# Editing a minibinder against an archaeal nascent polypeptide-associated complex protein

Target, archaeal nascent polypeptide-associated complex protein: MISNRQARRMMEKMGLNVEEIEGVKEVIMQMEGGRMIRVKDPTVYKLRTKEKDIAIYNVMGKEEVAEGEEEFTLSEEDVKLVMEQTGVTRDQAIQALVEAGGDLAAAILKLQQQSGN

Starting minibinder: PPYSIYVTVTRDDDDDDDDGGPLVRVVVRIRLRDGTVSIFDFEFRDNGTYTLRDVISLALYLFSFFLSLRRRRQ

All structures and binding effects here were computed rather than measured, and they may be mistaken.

## Step 1: R53E

R53E, a charge reversal in the binder's helix, was predicted to be harmless, and the starting design remained the reference. Arg53 had no consistent partner on the target. Glu53 lay against the target's Asp91, bringing like charges together, while the binder's Leu58 lost touch with the target's Met14. Neither apparent drawback affected the ranking appreciably.

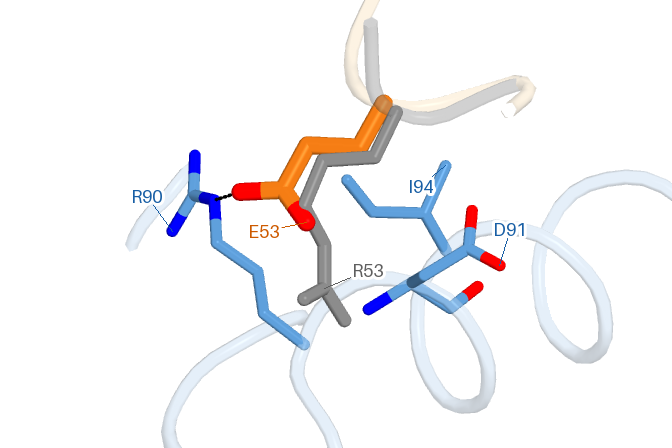
R53E with target Arg90, Asp91 and Ile94, the old binder overlaid on the new pose; in close-ups the old side chain is gray, the new one orange and target residues blue. In every panel, a dashed line is a polar contact in that particular model; only those that persist from model to model count as bonds in the text.

## Step 2: R45K

With R45K, at the end of the binder's third strand, the design ranked about level with the reference. Arg45 had made a main-chain hydrogen bond with the target's Asp53, whereas Lys45 only grazed that residue. The positive charge was conserved, and this outermost bit of strand pairing seemed dispensable. Arginine stayed.

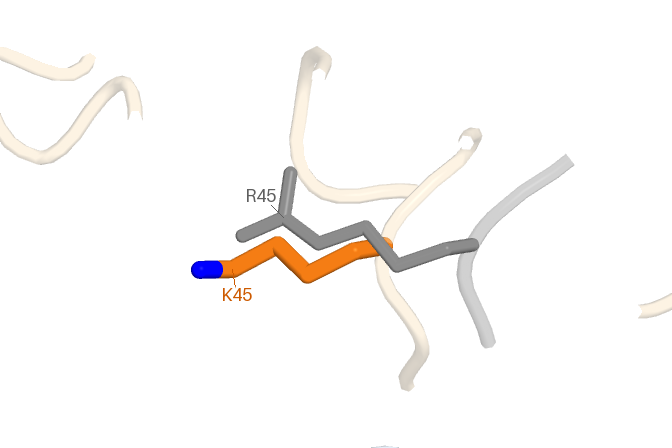
R45K, with no target residue near enough to be drawn.

## Step 3: L67Q

The helix edit L67Q was computed to be neutral and was not kept. Leucine and glutamine both just brushed the target's Met60, so there was probably little hydrophobic contact to lose. A new salt bridge between the binder's Arg73 and the target's Glu20 brought no evident benefit.

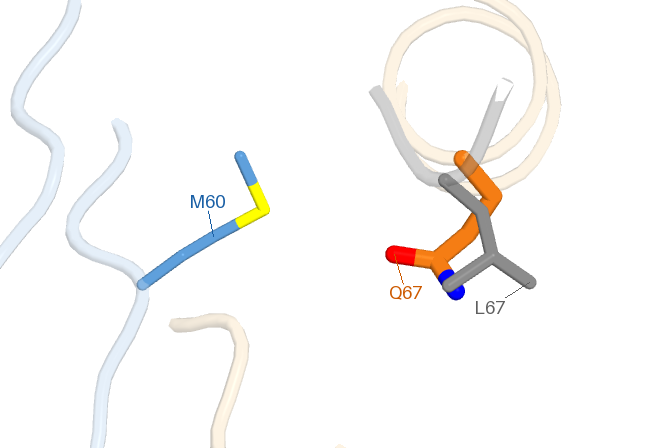
L67Q beside target Met60.

## Step 4: F44R and Y61T

Together, F44R and Y61T were predicted to be harmless, and the reference stood. In the binder's third strand, Phe44 had rested on the target's Ile54, but Arg44 hardly reached Asp53. In the binder's helix, Tyr61 had covered the target's helical residues Asn4, Ala7 and Met11, while Thr61 merely skimmed Arg90. Elsewhere, the binder's Tyr3, Tyr6 and Val7 picked up the target's Glu76, Glu71 and Phe72, respectively, which may have offset the loss of the rings.

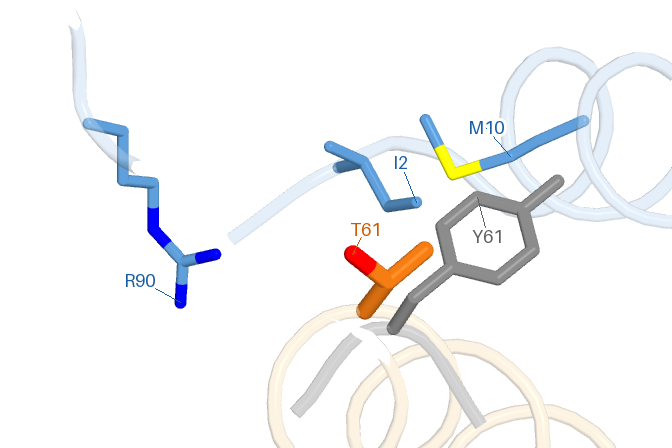
Y61T with target Ile2, Met10 and Arg90, the old binder overlaid on the new pose.

## Step 5: I39V

I39V ranked lower than the reference and was dropped. Ile39, in the binder's third strand, had leaned on the target's Met29 while its backbone hydrogen-bonded to Asn58 and Val59. With valine, the complex could not be modelled reliably. Valine suits a strand well and is only one carbon smaller, so the exact fit of the side chain probably mattered.

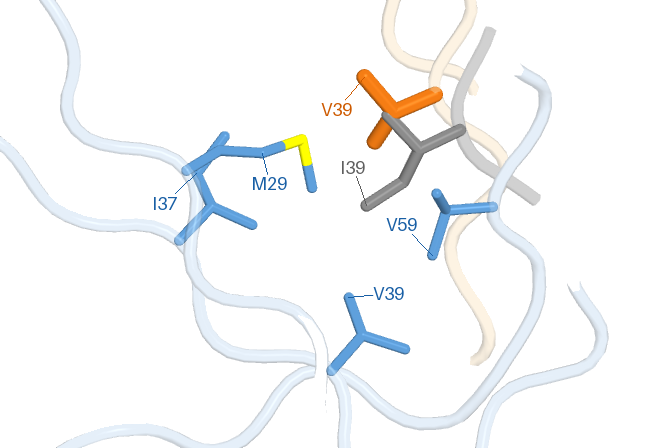
I39V among target Met29, Ile37, Val39 and Val59.

## Step 6: I39Y and Y50R

The combination of I39Y and Y50R was computed to be unfavorable and was discarded. Besides replacing Ile39, it removed the binder's loop residue Tyr50, which had touched the target's Met14 and Ile54 and hydrogen-bonded to Glu51. No dependable pose emerged. Tyrosine may have been too bulky where valine seemed too small, but Y50R could equally have been responsible.

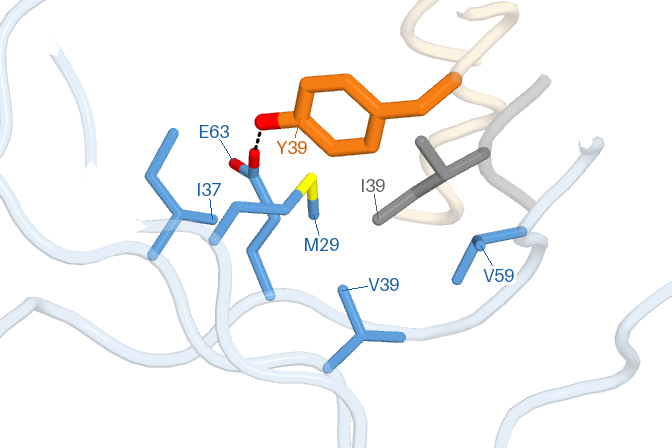
I39Y among target Met29, Ile37, Val39, Val59 and Glu63.

## Step 7: F42Y

Adding a hydroxyl through F42Y was predicted to be harmful, so phenylalanine stayed. Phe42 projected from the binder's third strand onto the target's Ile56. The tyrosine variant had no trustworthy placement, leaving its contacts unknown. A plausible reading is that a polar tip was costly in this greasy environment.

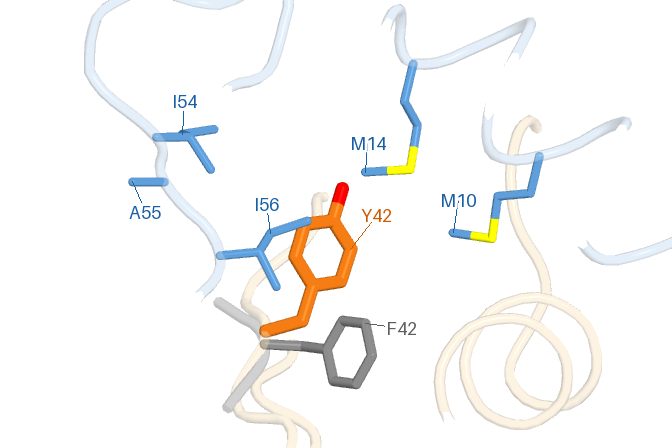
F42Y with target Met10, Met14, Ile54, Ala55 and Ile56.

## Step 8: F66Q

F66Q, in the binder's helix, left the ranking essentially unchanged and was not adopted. Phe66 had spread over the target's Val18, Tyr45, Leu47 and Asn58. Gln66 instead hydrogen-bonded to Asn58 and lay against Met60, which the binder's Thr36 now reached too. These new interactions may have compensated for the lost hydrophobic cover.

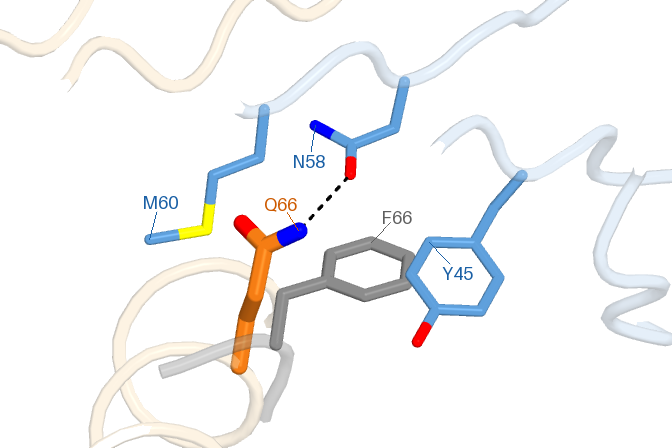
F66Q with target Tyr45, Asn58 and Met60, the old binder overlaid on the new pose.

## Step 9: E43F

E43F ranked higher and became the reference. Glu43, in the binder's third strand, had met the target only through main-chain pairing with Ala55. Phe43 preserved that pairing and laid its ring over Ala55, while the binder's Tyr50 gained a hydrogen bond and packing with the target's Asp53. Alanine leaves room above a sheet, and the ring probably covered nonpolar surface that glutamate had left bare.

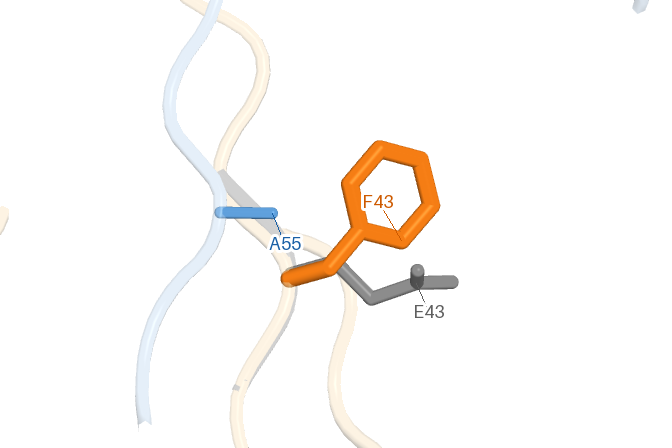
E43F beside target Ala55, the old binder overlaid on the new pose.

## Step 10: P2D and F43E

P2D with F43E was computed to be strongly unfavorable, and the reference was retained. Neither proline nor aspartate at binder position 2 engaged the target consistently. Glu43 kept the backbone pairing with the target's Ala55 but lost the side-chain contact, and the binder's Tyr50 switched from the target's Asp53 back to Glu51. This fitted the preceding step's preference for phenylalanine, though P2D may have added to the penalty.

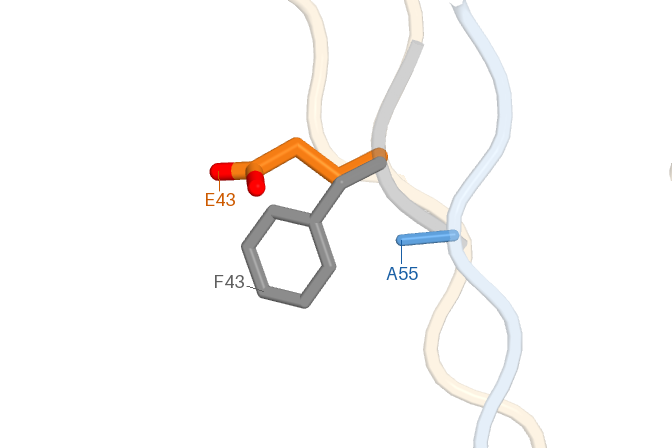
F43E beside target Ala55.

## Step 11: R70Y

Late in the binder's helix, R70Y was predicted to be helpful and was carried forward. Arg70 had touched the target's Met60, and Tyr70 extended that contact to Gly61. Since glycine has no side chain, a flat ring could plausibly settle close to the strand there.

Nearby, the binder's Asp34 gained a salt bridge with the target's Lys62, its Gly35 paired with the backbone of Glu63, and its Arg29 lay against Ile37. In exchange, the binder's Ile39 lost its hydrogen bond to the target's Asn58, and its Asp41 lost contact with Met29.

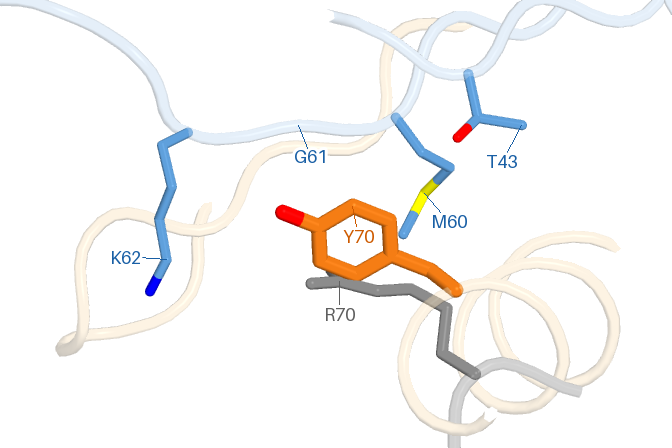
R70Y with target Thr43, Met60, Gly61 and Lys62, the old binder overlaid on the new pose.

## Step 12: F42M

F42M ranked alongside the reference and was set aside. Met42 met the target's Ile56 as phenylalanine had, and the binder's Val55, Leu58 and Phe65 gained contacts with the target's Ile54, Ile56 and Met11, respectively. Taken with F42Y, this suggested that the position needed a nonpolar side chain, though not necessarily a ring.

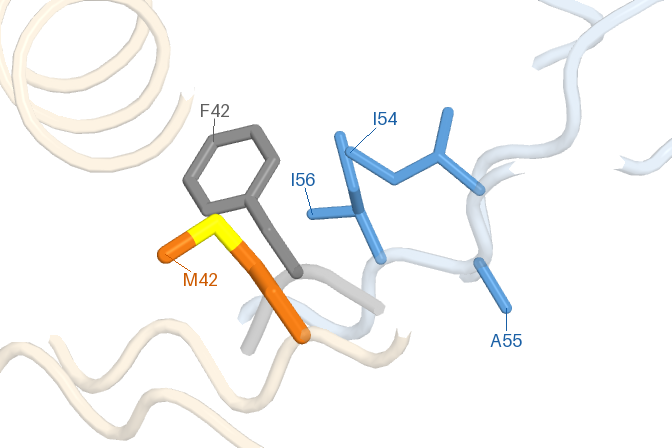
F42M with target Ile54, Ala55 and Ile56.

## Step 13: V37L

V37L, in the binder's third strand, ranked far lower and was rejected. Like valine, Leu37 paired with the backbone of the target's Gly61 and touched Glu63. However, the salt bridges from the binder's Arg29 and Asp34 to the target's Glu63 and Lys62 disappeared, as did the contact between binder Tyr50 and target Met14. The binder's Phe42, Tyr61 and Phe65 found new nonpolar contacts without rescuing the design. The longer leucine may have disturbed this end of the sheet, but the contacts did not fully explain so large a drop.

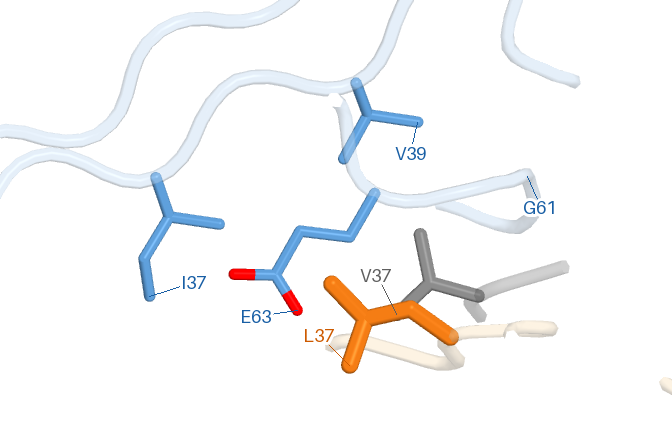
V37L among target Ile37, Val39, Gly61 and Glu63.

## Step 14: L58M

The computed effect of L58M was negligible, and leucine was retained. From the binder's helix, Leu58 had touched the target's Met10 and Met14, whereas Met58 reached only Met14. The binder's Tyr50 also lost that methionine, but its Asp41, Phe65 and Ser68 gained contacts with the target's Met29, Met11 and Asn4, respectively. This flexible, methionine-rich surface seemed to accommodate either hydrophobic residue.

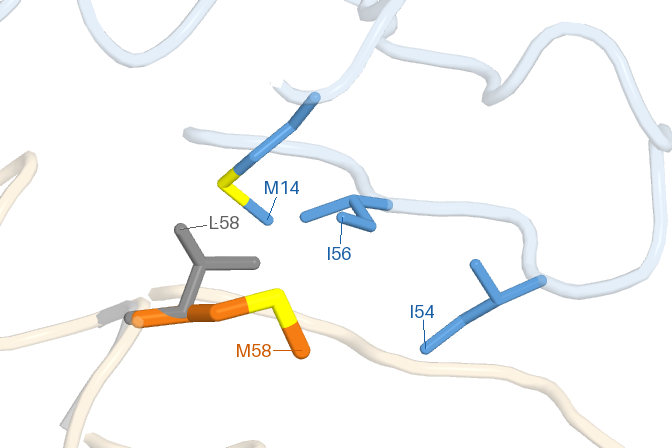
L58M with target Met14, Ile54 and Ile56, the old binder overlaid on the new pose.

## Step 15: T36I and F44Y

T36I and F44Y, both in the binder's third strand, were jointly predicted to be harmless and were not kept. Thr36 had hydrogen-bonded to the target's Lys62, while Ile36 made only glancing contact with Met60, Gly61 and Lys62. Tyr44 sat on the target's Ile54 just as phenylalanine had. The binder's Asp34 also lost its salt bridge to Lys62, suggesting that this loss alone was unlikely to account for the V37L result.

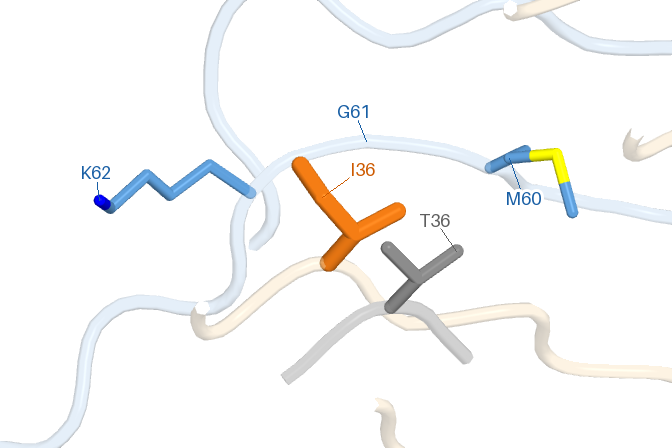
T36I with target Met60, Gly61 and Lys62.

## Step 16: D41F and S64P

D41F with S64P was computed to be favorable, and both edits entered the reference. Asp41 had offered only main-chain pairing with the target's Tyr57. Phe41 maintained it and nestled among the target's Met29, Tyr57 and Val59, a hydrophobic patch better suited to a ring than a carboxylate. Neither serine nor proline at position 64 of the binder's helix had a lasting target contact.

The binder's Tyr61 also traded the target's Ile2 for Arg8, with the binder's Ser57 taking up Ile2. The new ring offered the more obvious explanation, but proline can bend a helix, and neither edit was tested alone.

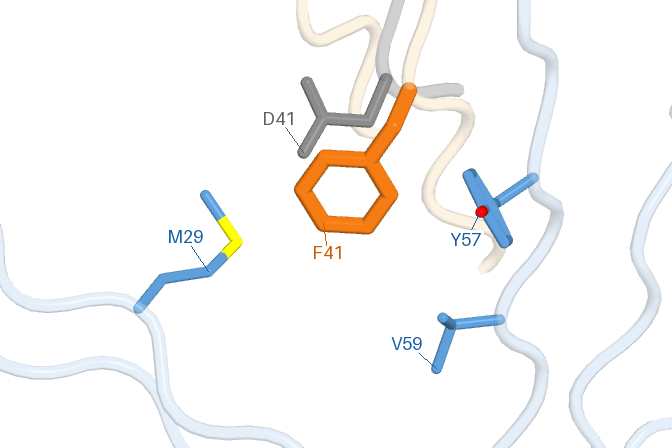
D41F among target Met29, Tyr57 and Val59.

## Step 17: D54V

After D54V, the design ranked much as before, and aspartate stayed. Asp54, in the binder's helix, had touched the target's Met10, but Val54 found no regular partner. The binder's Tyr50, Ser57 and Tyr61 also let go of the target's Met14, Ile2 and Asn4, respectively. These contacts along the target's helical segment apparently carried little weight.

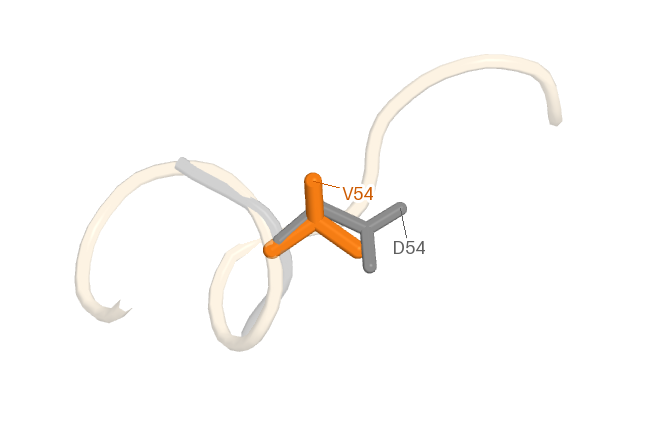
D54V, with the old binder overlaid on the new pose and no target residue near enough to be drawn.

## Step 18: F40Y and Y70V

The pair F40Y and Y70V was predicted to be very harmful and was discarded. The binder's Phe40 had lain against the target's Asn58, and its Tyr70 over Met60 and Gly61. The variant could not be placed with confidence. Valine probably lacked the reach of tyrosine or arginine at position 70, and a hydroxyl at position 40 may have fitted poorly, but the two effects could not be separated.

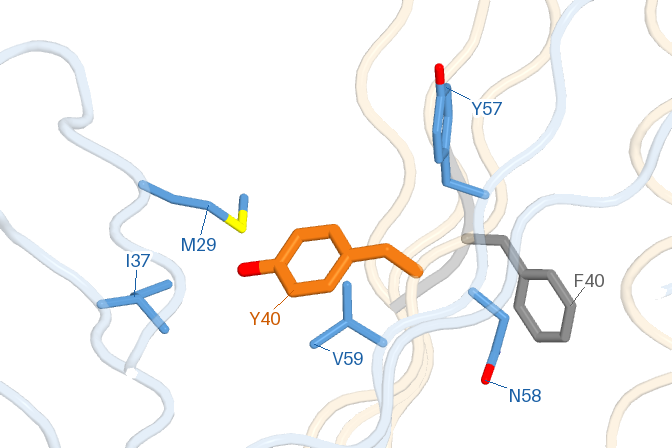
F40Y with target Met29, Ile37, Tyr57, Asn58 and Val59, the variant overlaid on the earlier design's pose.

## Step 19: R29M

R29M, in the binder's second strand, was computed to be neutral, leaving the reference in place. Arg29 had touched the target's Ile37 and formed a salt bridge with Glu63, but it also sat near the like-charged Arg35. Methionine kept only the Ile37 contact, so losing an attraction and a repulsion may have balanced out. Farther away, the binder's Tyr50, Asp54 and Ser57 slipped off the target's Met14, Met10 and Ile2.

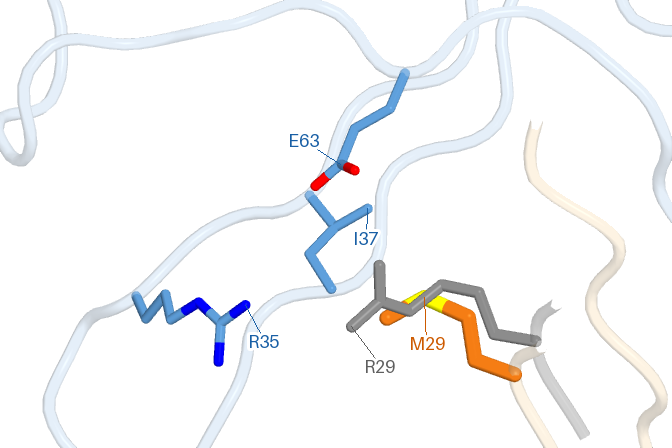
R29M with target Arg35, Ile37 and Glu63.

## The final design

The best design came from step 16 and carried E43F, R70Y, D41F and S64P. It ranked far higher than the start, with a confidently predicted interface.

Final sequence: PPYSIYVTVTRDDDDDDDDGGPLVRVVVRIRLRDGTVSIFFFFFRDNGTYTLRDVISLALYLFPFFLSLYRRRQ

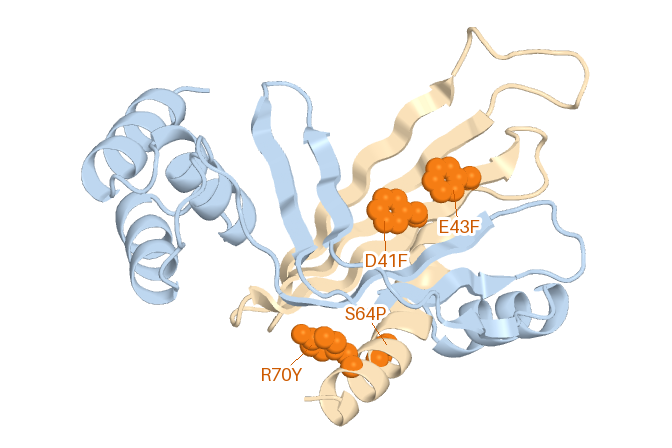
The final complex, with the target pale blue, the binder pale orange and side chains that differ from the start as orange spheres.

## What this target wants from a binder

The predictions favored a binder strand, residues 35 to 43, paired with the target's edge from Glu63 back to Ala55 and carrying well-fitted hydrophobic side chains. Phenylalanine was preferred to glutamate at binder position 43, over the target's Ala55. Phe41, against the target's Met29, Tyr57 and Val59, was favored too, though only tested alongside Pro64. The binder's Val37 and Ile39 were best left intact, and position 42 accepted phenylalanine or methionine against the target's Ile56.

In the binder's helix, the predictions favored tyrosine at position 70, over the target's Met60 and Gly61. The binder's Leu58, Tyr61 and Phe66 covered the target's helical methionines and neighboring sheet, but tolerated the replacements tried. Salt bridges from the binder's Arg29 and Asp34 each appeared expendable.

The edits to avoid, by these predictions, were leucine at binder position 37, valine at 39 and tyrosine at 42, along with the pairs I39Y with Y50R, P2D with F43E, and F40Y with Y70V. Along the paired strand, even one carbon or one hydroxyl could lower the predicted binding.